Biochemist: The target is the self-protective colicin-like immunity protein from Nocardiopsaceae, possibly just one domain of it.

Target sequence: MSSAPVAPYVELCRQFVRGGMTASCFESLFLVMYKSEMRELESHYSDMAELFWAVDAYCPDPDIRDSSDLDEEQLRSAARGFVEAVQGEV

Starting nanobody, numbered sequentially along the chain: QVQLQESGGGLVQPGGSLRLSCAASGTIRRIGSMGWYRQAPGKERELVASILKDIVPDYAESVEGRFTISRDNVKNTLYLQMNSLKPEDTAMYYCRDLRTGSWGQGTQVTVSS

Backbone model:
């Protein structure tokens, strides 16, 4: 069922957006969960892939962050966007 | 723009080991998610191992338990330790920056007596 695989990620994102976990914790949990999805979703899936690339680009250290990296607030915005996109699926 | 340079390939006997390296350069940035791919003659390029950021490794079934992906974030270098090599591991091995899609030039691994 297509909606079941996304629901854990929506809940994870909501906890992060609400400030219920650190960005480091969100990053680690997302990547562990996403590992099992990557072989099936690697090249072609919209909302999950966009969230993955945001997590991949997250860099908390401003001294090594470049223009394509995200800070914590940008990561939180990406997580919020994911929740909105999944809720707004037509 | 990121530039990727593989090294460490060569000729090795079955059961032998090699360690591949992929040095990233061209910008001041940390390595994000990276992968090792291989292409045998007449076949499509296939994913061998990936590492999501520096946190979550994953492996193709054919290499699990034999290959280990790792990285050195100080040197911006990705590694693939290949143990218990088999003739079917013979291929050109490429590293790839999964965010940008950039490829290295490749390094040849040949497993033969």
């Amino acid at each position: 069922m297509s909606s079941a695989p996304v629901a854990p990620y929506v809940e994870l994102c909501r906890q992060f957006v609400r400030g219920g976990m650190t960005a480091s914790c969100f990053e680690s949990l997302f990547l562990v969960m996403y590992k099992s999805e990557m072989r099936e979703l690697e090249s072609h899936y919209s909302d999950m892939a966009e969230l993955f690339w945001a997590v991949d680009a997250y860099c908390p250290d401003p001294d090594i962050r470049d223009s394509s990296d995200l800070d914590e607030e940008q990561l939180r915005s990406a997580a919020r966007g994911f929740v909105e996109a999944v809720q707004g699926e037509v | 723009q990121v530039q990727l340079q593989e090294s460490g390939g060569g000729l090795v006997q079955p059961g032998g080991s090699l360690r591949l390296s992929c040095a990233a350069s061209g910008t001041i940035r940390r390595i994000g998610s990276m992968g090792w791919y291989r292409q045998a003659p007449g076949k499509e390029r296939e994913l061998v191992a990936s590492i999501l950021k520096d946190i979550v490794p994953d492996y193709a079934e054919s290499v699990e338990g034999r290959f280990t992906i790792s990285r050195d974030n100080v040197k911006n270098t990705l590694y693939l330790q290949m143990n218990s090599l088999k003739p079917e591991d013979t291929a050109m091995y490429y590293c790839r920056d999964l965010r940008t899609g950039s490829w290295g030039q490749g390094t040849q691994v040949t497993v033969s007596s």

Structural biologist: Every structure and binding outcome here is a prediction, with no affinity measurement behind it.

Biochemist: What does Leu98→Asp in the nanobody's CDR3 do?

Structural biologist: Computed binding goes down. Neither the starting design nor this mutant settles reliably on the target, so no contact explains the drop. The start remains the baseline.

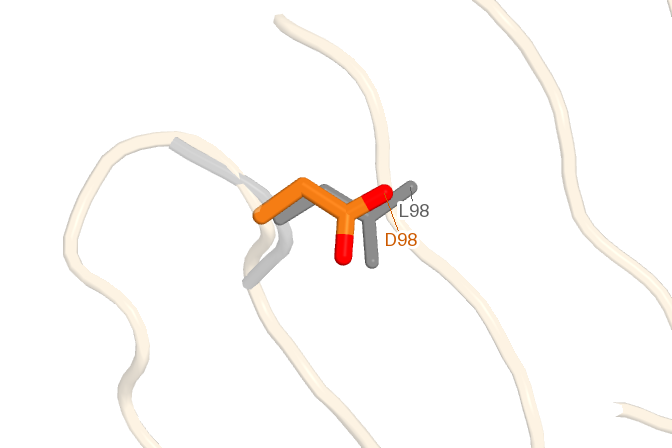
Leu98→Asp, old binder overlaid on the new pose, with no target residue nearby; close-ups show old side chains gray, new ones orange and target residues blue. Throughout, dashed lines are the polar contacts of just the one model drawn; the description keeps to bonds found in a majority of the models.

Biochemist: How about Pro57→Ala in CDR2 with Leu98→Met?

Structural biologist: Computed binding stays about level. Alanine loosens the backbone and methionine keeps position 98 hydrophobic, but the placement is still uncertain. Neither is kept.

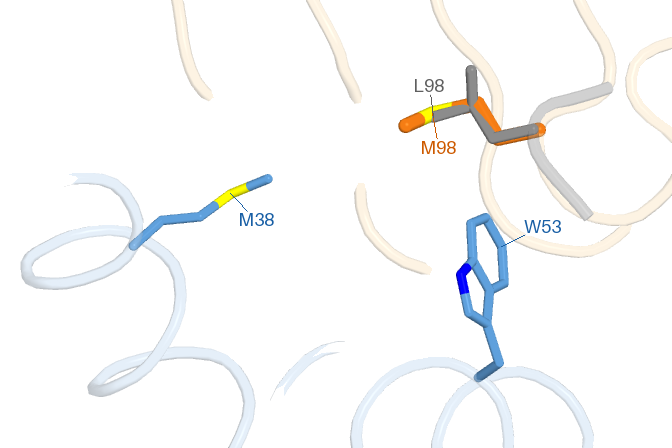
Leu98→Met with target Met38 and Trp53.

Biochemist: And Arg30→Lys in CDR1 with Tyr59→Arg in CDR2?

Structural biologist: That pair sends computed binding down. It adds a net positive charge, but without a dependable complex I can't trace the loss to either site.

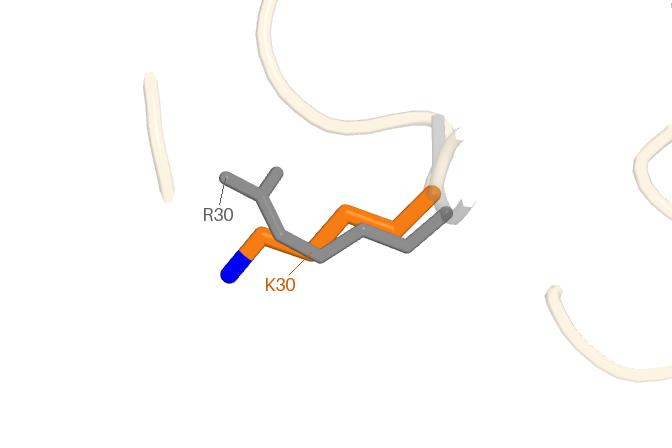
Arg30→Lys, old binder overlaid on the new pose, with no target residue close enough to draw.

Biochemist: What if position 59 stays aromatic, with Tyr59→Trp?

Structural biologist: Computed binding falls here too. The larger ring brings no well-defined binding mode, and the cause is unclear.

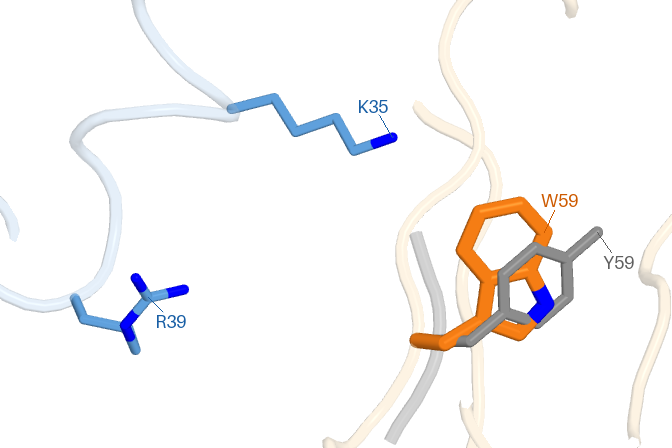
Tyr59→Trp with target Lys35 and Arg39.

Biochemist: What about Gly32→Tyr in CDR1 and Lys53→Tyr in CDR2?

Structural biologist: Down goes computed binding again. Both loops gain bulk, yet the nanobody's position stays unresolved, so the start is still the baseline.

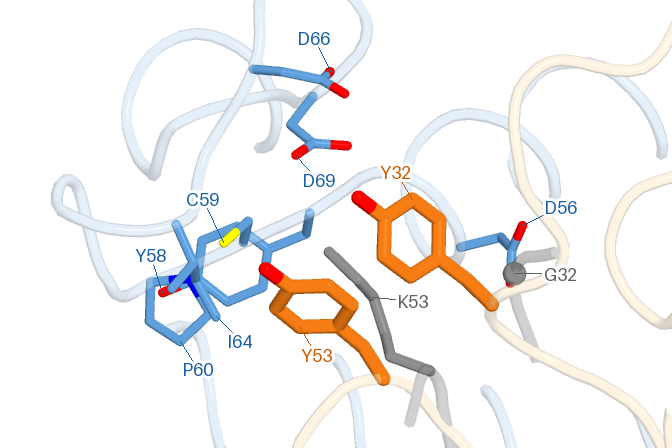
Gly32→Tyr and Lys53→Tyr, old binder overlaid on the new pose, with target residues including Asp56, Tyr58 and Asp69.

Biochemist: Next is Gly32→Asn with Leu98→Tyr.

Structural biologist: Computed binding goes up sharply, and a well-defined complex appears where there was none. Asn32 hydrogen-bonds to the backbone of target Asp56, while Tyr98 rests against target Met38 and Phe52. An amide suits an exposed backbone group and a ring suits a hydrophobic patch, though I can't divide the credit. This mutant becomes the baseline.

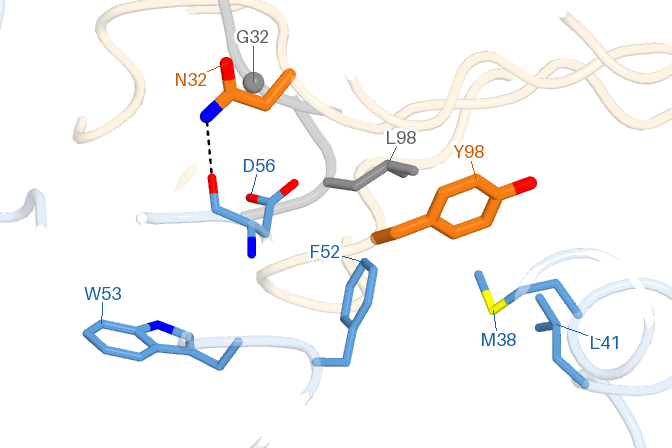
Gly32→Asn and Leu98→Tyr with target Met38, Leu41, Phe52, Trp53 and Asp56.

Biochemist: On that baseline, what do Arg30→Lys and Lys53→Ile do?

Structural biologist: Computed binding drops steeply, and the placement becomes unreliable. In the baseline, Arg30 forms a salt bridge with target Asp69. Lys53 forms another with target Glu27, lies along Leu31 and Asp56, and hydrogen-bonds to the target backbone at Val55, Asp56 and Tyr58. Isoleucine can make none of those polar bonds, a plausible cause, although the shorter reach of Lys30 may also matter.

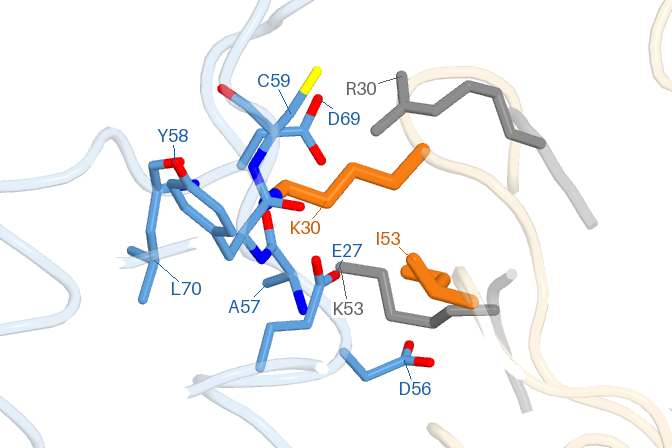
Arg30→Lys and Lys53→Ile, laid onto the baseline pose, with target residues including Glu27, Asp56 and Asp69.

Biochemist: Suppose we take Lys53→Arg, along with Ser33→Glu in CDR1?

Structural biologist: Computed binding goes far down, with no trustworthy complex left. Ser33 hydrogen-bonds to target Asp56, so glutamate would put like charges together. Arginine keeps the charge at 53, but its broad tip may not fit where lysine's small amine does. Either could be responsible.

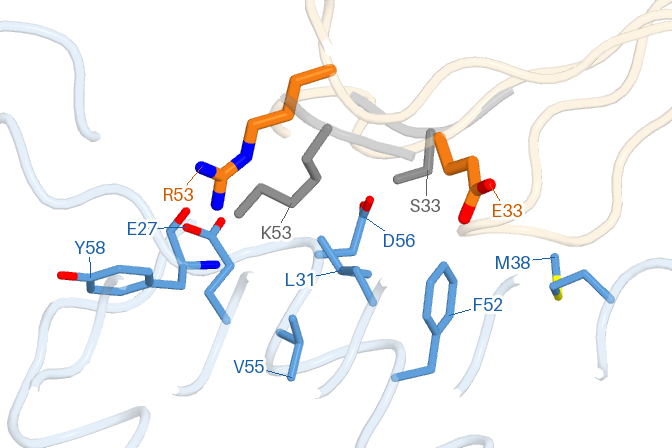
Ser33→Glu and Lys53→Arg, laid onto the baseline pose, with target residues including Glu27, Val55 and Asp56.

Biochemist: What happens with Val56→Ala and Tyr59→Phe, both in CDR2?

Structural biologist: Computed binding goes up. Val56 only grazes target Lys35, and Tyr59 only grazes target Arg39. In the mutant, Ala56 and Phe59 hydrogen-bond to those same residues through their own backbones. Trimming the side chains may let this stretch sit closer to the target. Both substitutions join the baseline.

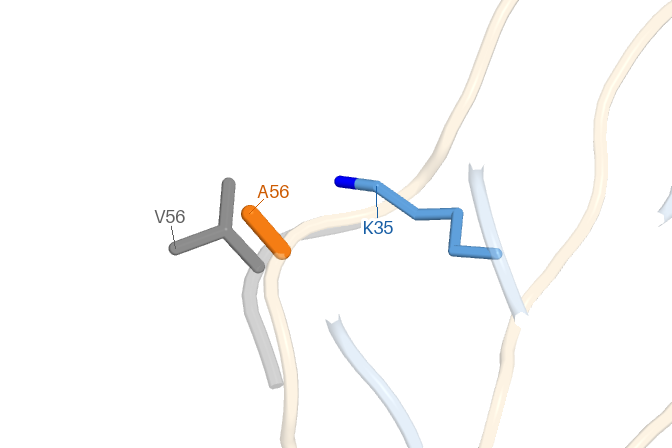
Val56→Ala with target Lys35.

Biochemist: And Asn32→Leu by itself?

Structural biologist: It brings computed binding down heavily, and the docking turns uncertain. Leucine is close to asparagine in size, but its side chain cannot hydrogen-bond to the backbone of target Asp56. That suggests the polar amide is what counts.

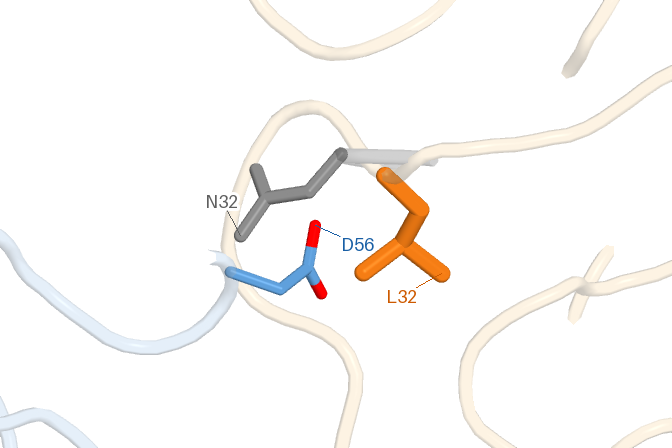
Asn32→Leu with target Asp56.

Biochemist: How does Lys53→His fare?

Structural biologist: Computed binding plunges, and no reliable arrangement survives. Histidine is shorter and mostly neutral, so it probably cannot both pair with target Glu27 and reach the backbone at Val55, Asp56 and Tyr58. This single substitution shows how much the design depends on Lys53.

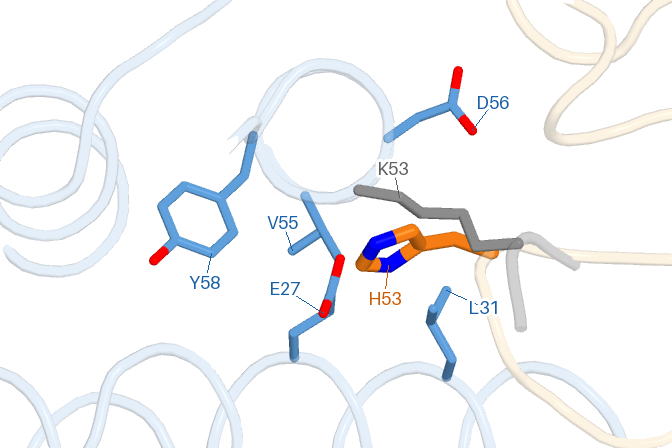
Lys53→His, laid onto the baseline pose, with target Glu27, Leu31, Val55, Asp56 and Tyr58.

Biochemist: What about removing a side chain, with Arg30→Gly?

Structural biologist: There is a large fall in computed binding. The salt bridge to target Asp69 disappears, glycine finds no lasting partner, and the nanobody sits differently. Arg30 seems to help fix its orientation, though a floppier CDR1 could contribute.

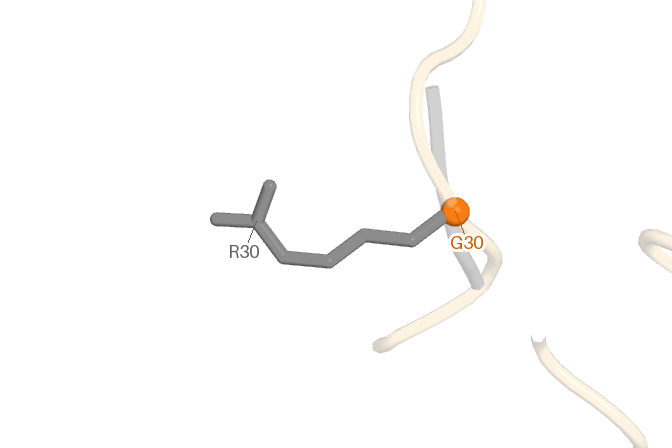
Arg30→Gly, old binder overlaid on the new pose, with no target residue close enough to draw.

Biochemist: Does the hydroxyl matter in Tyr98→Phe?

Structural biologist: Computed binding goes down without it. Phenylalanine still lies against target Met38 and Phe52, but two contacts vanish elsewhere: framework Tyr37 leaves target Leu41, and CDR3 Arg99 loses its hydrogen bond to the backbone of target Asp56. The hydroxyl has no evident partner on the target, so its effect may be indirect. Tyr98 stays.

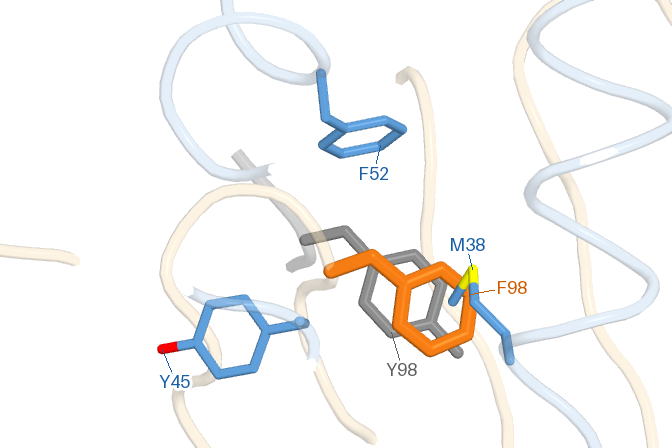
Tyr98→Phe with target Met38, Tyr45 and Phe52.

Biochemist: What comes of Tyr98→Lys together with Arg99→Val?

Structural biologist: Computed binding drops a long way, and the complex is no longer well defined. Lysine puts a charge where the ring meets target Met38 and Phe52. Arg99 lies against target Trp53, Asp56 and Ala57, holding Asp56 by a salt bridge and a hydrogen bond to its backbone, neither of which valine's side chain can supply. Both losses could contribute.

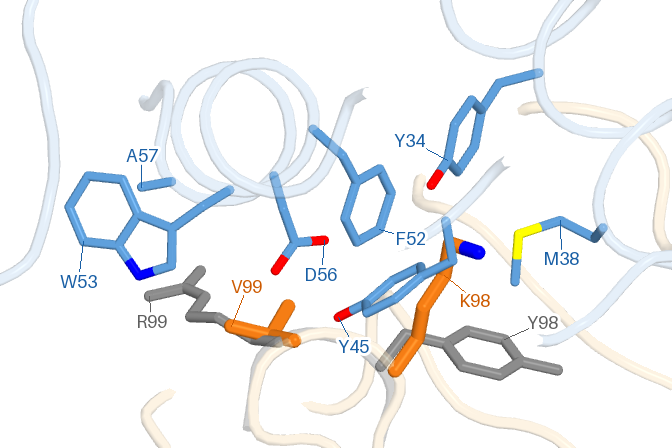
Tyr98→Lys and Arg99→Val, laid onto the baseline pose, with target residues including Met38, Phe52, Trp53 and Asp56.

Biochemist: And Arg30→Thr with Leu52→Ser in CDR2?

Structural biologist: Again computed binding is far lower, with the placement in doubt. Threonine has no charge to offer target Asp69. Leu52 nestles among target Leu31, Lys35, Met38 and Phe52, a largely hydrophobic site that small, polar serine would probably leave unfilled. The pair doesn't tell us what Leu52 alone is worth.

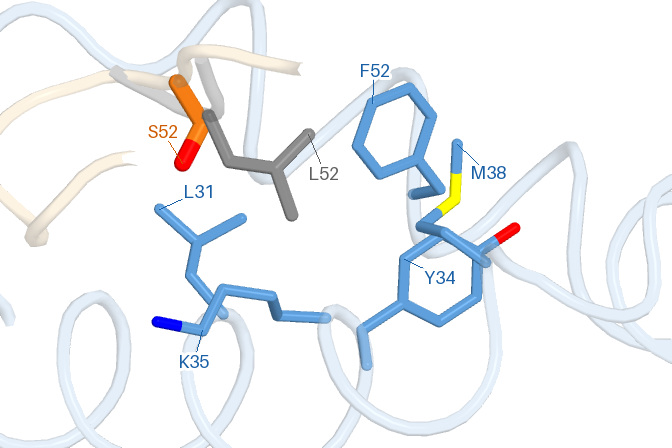
Leu52→Ser, laid onto the baseline pose, with target Leu31, Tyr34, Lys35, Met38 and Phe52.

Biochemist: What about Lys53→Tyr with Asp58→Glu, also in CDR2?

Structural biologist: Computed binding goes down sharply, and the docking loses definition. Tyrosine gives up the charge that pairs with target Glu27 and may crowd the nearby backbone. Asp58 touches target Lys35 and forms a salt bridge with Arg39, which the longer glutamate might or might not preserve. Given the histidine result, losing Lys53 could be explanation enough.

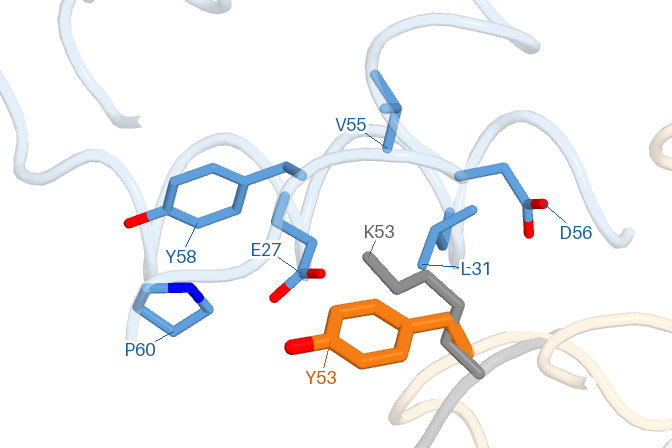
Lys53→Tyr, laid onto the baseline pose, with target residues including Glu27, Leu31, Asp56 and Tyr58.

Biochemist: What does Pro57→Thr do?

Structural biologist: Computed binding rises strongly. Proline only brushes target Lys35, whereas Thr57 hydrogen-bonds to it through its own backbone. The neighbors adjust: nanobody Ile55 trades contact with target Val32 for Glu27, Ala56 gains target Leu31 and Val32, and Lys53 gives up its bond to the backbone of target Asp56.

Removing proline frees a backbone NH and relaxes the chain, which probably lets CDR2 fit the target helix better. Alanine here, paired with Leu98→Met, made little difference, but that design had no settled interface to refine. Thr57 enters the baseline.

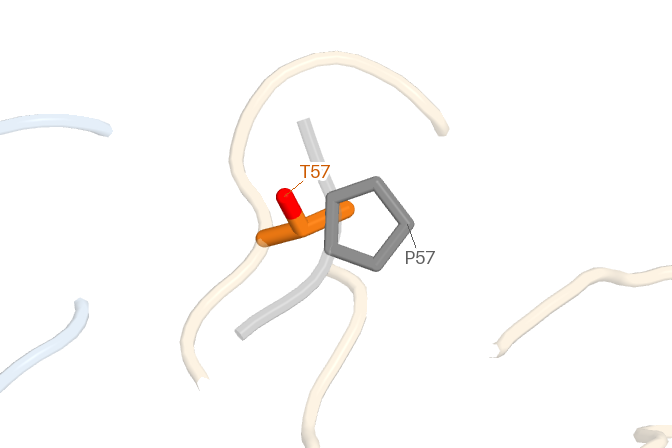
Pro57→Thr, with no target residue close enough to draw.

Biochemist: And Phe59→Trp with Arg99→Lys?

Structural biologist: Computed binding falls steeply, leaving no dependable complex. Tryptophan's bulk may disturb the bond from Phe59's backbone to target Arg39, and it also lowered computed binding in the starting design. Lysine keeps the charge for target Asp56 but lacks the flat guanidinium of Arg99, which lies against target Trp53 and Ala57. I can't separate the two effects, and neither is kept.

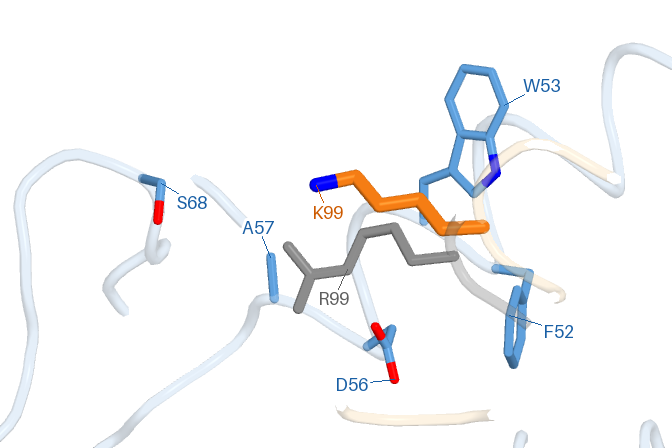
Arg99→Lys with target Phe52, Trp53, Asp56, Ala57 and Ser68.

Biochemist: Which design comes out best overall?

Structural biologist: The one carrying Gly32→Asn, Val56→Ala, Pro57→Thr, Tyr59→Phe and Leu98→Tyr. Its computed binding is far above the start's, and its predicted interface is well defined.

Final sequence: QVQLQESGGGLVQPGGSLRLSCAASGTIRRINSMGWYRQAPGKERELVASILKDIATDFAESVEGRFTISRDNVKNTLYLQMNSLKPEDTAMYYCRDYRTGSWGQGTQVTVSS

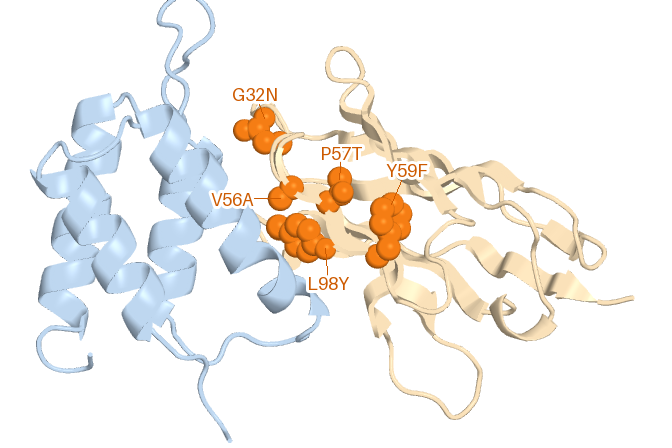
The whole final complex, target pale blue and binder pale orange, with side chains that differ from the start as orange spheres.

Biochemist: So what does this target want from a binder?

Structural biologist: The predictions favor positive side chains facing its acidic residues: nanobody Arg30 for target Asp69, Lys53 for target Glu27 and nearby backbone, and Arg99 for target Asp56. Small polar groups on nanobody Asn32 and Ser33 also engage that aspartate, while nanobody Asp58 complements target Arg39.

They also favor hydrophobic cover for target Met38 and Phe52 from nanobody Leu52 and Tyr98, with tyrosine preferred to phenylalanine. Framework Tyr37, Arg45 and Trp103 surround target Leu41, though none is varied here. Along CDR2, they favor Ala56, Thr57 and Phe59, with backbone free to hydrogen-bond to target Lys35 and Arg39.

On the nanobody, they argue against proline at 57, tryptophan at 59, a hydrophobic side chain at 32, and stripping the charge from 30 or 53. Even charge-preserving swaps at 30, 53, 58 and 99 deserve caution, although those appear only in double mutants, so their individual costs are unknown.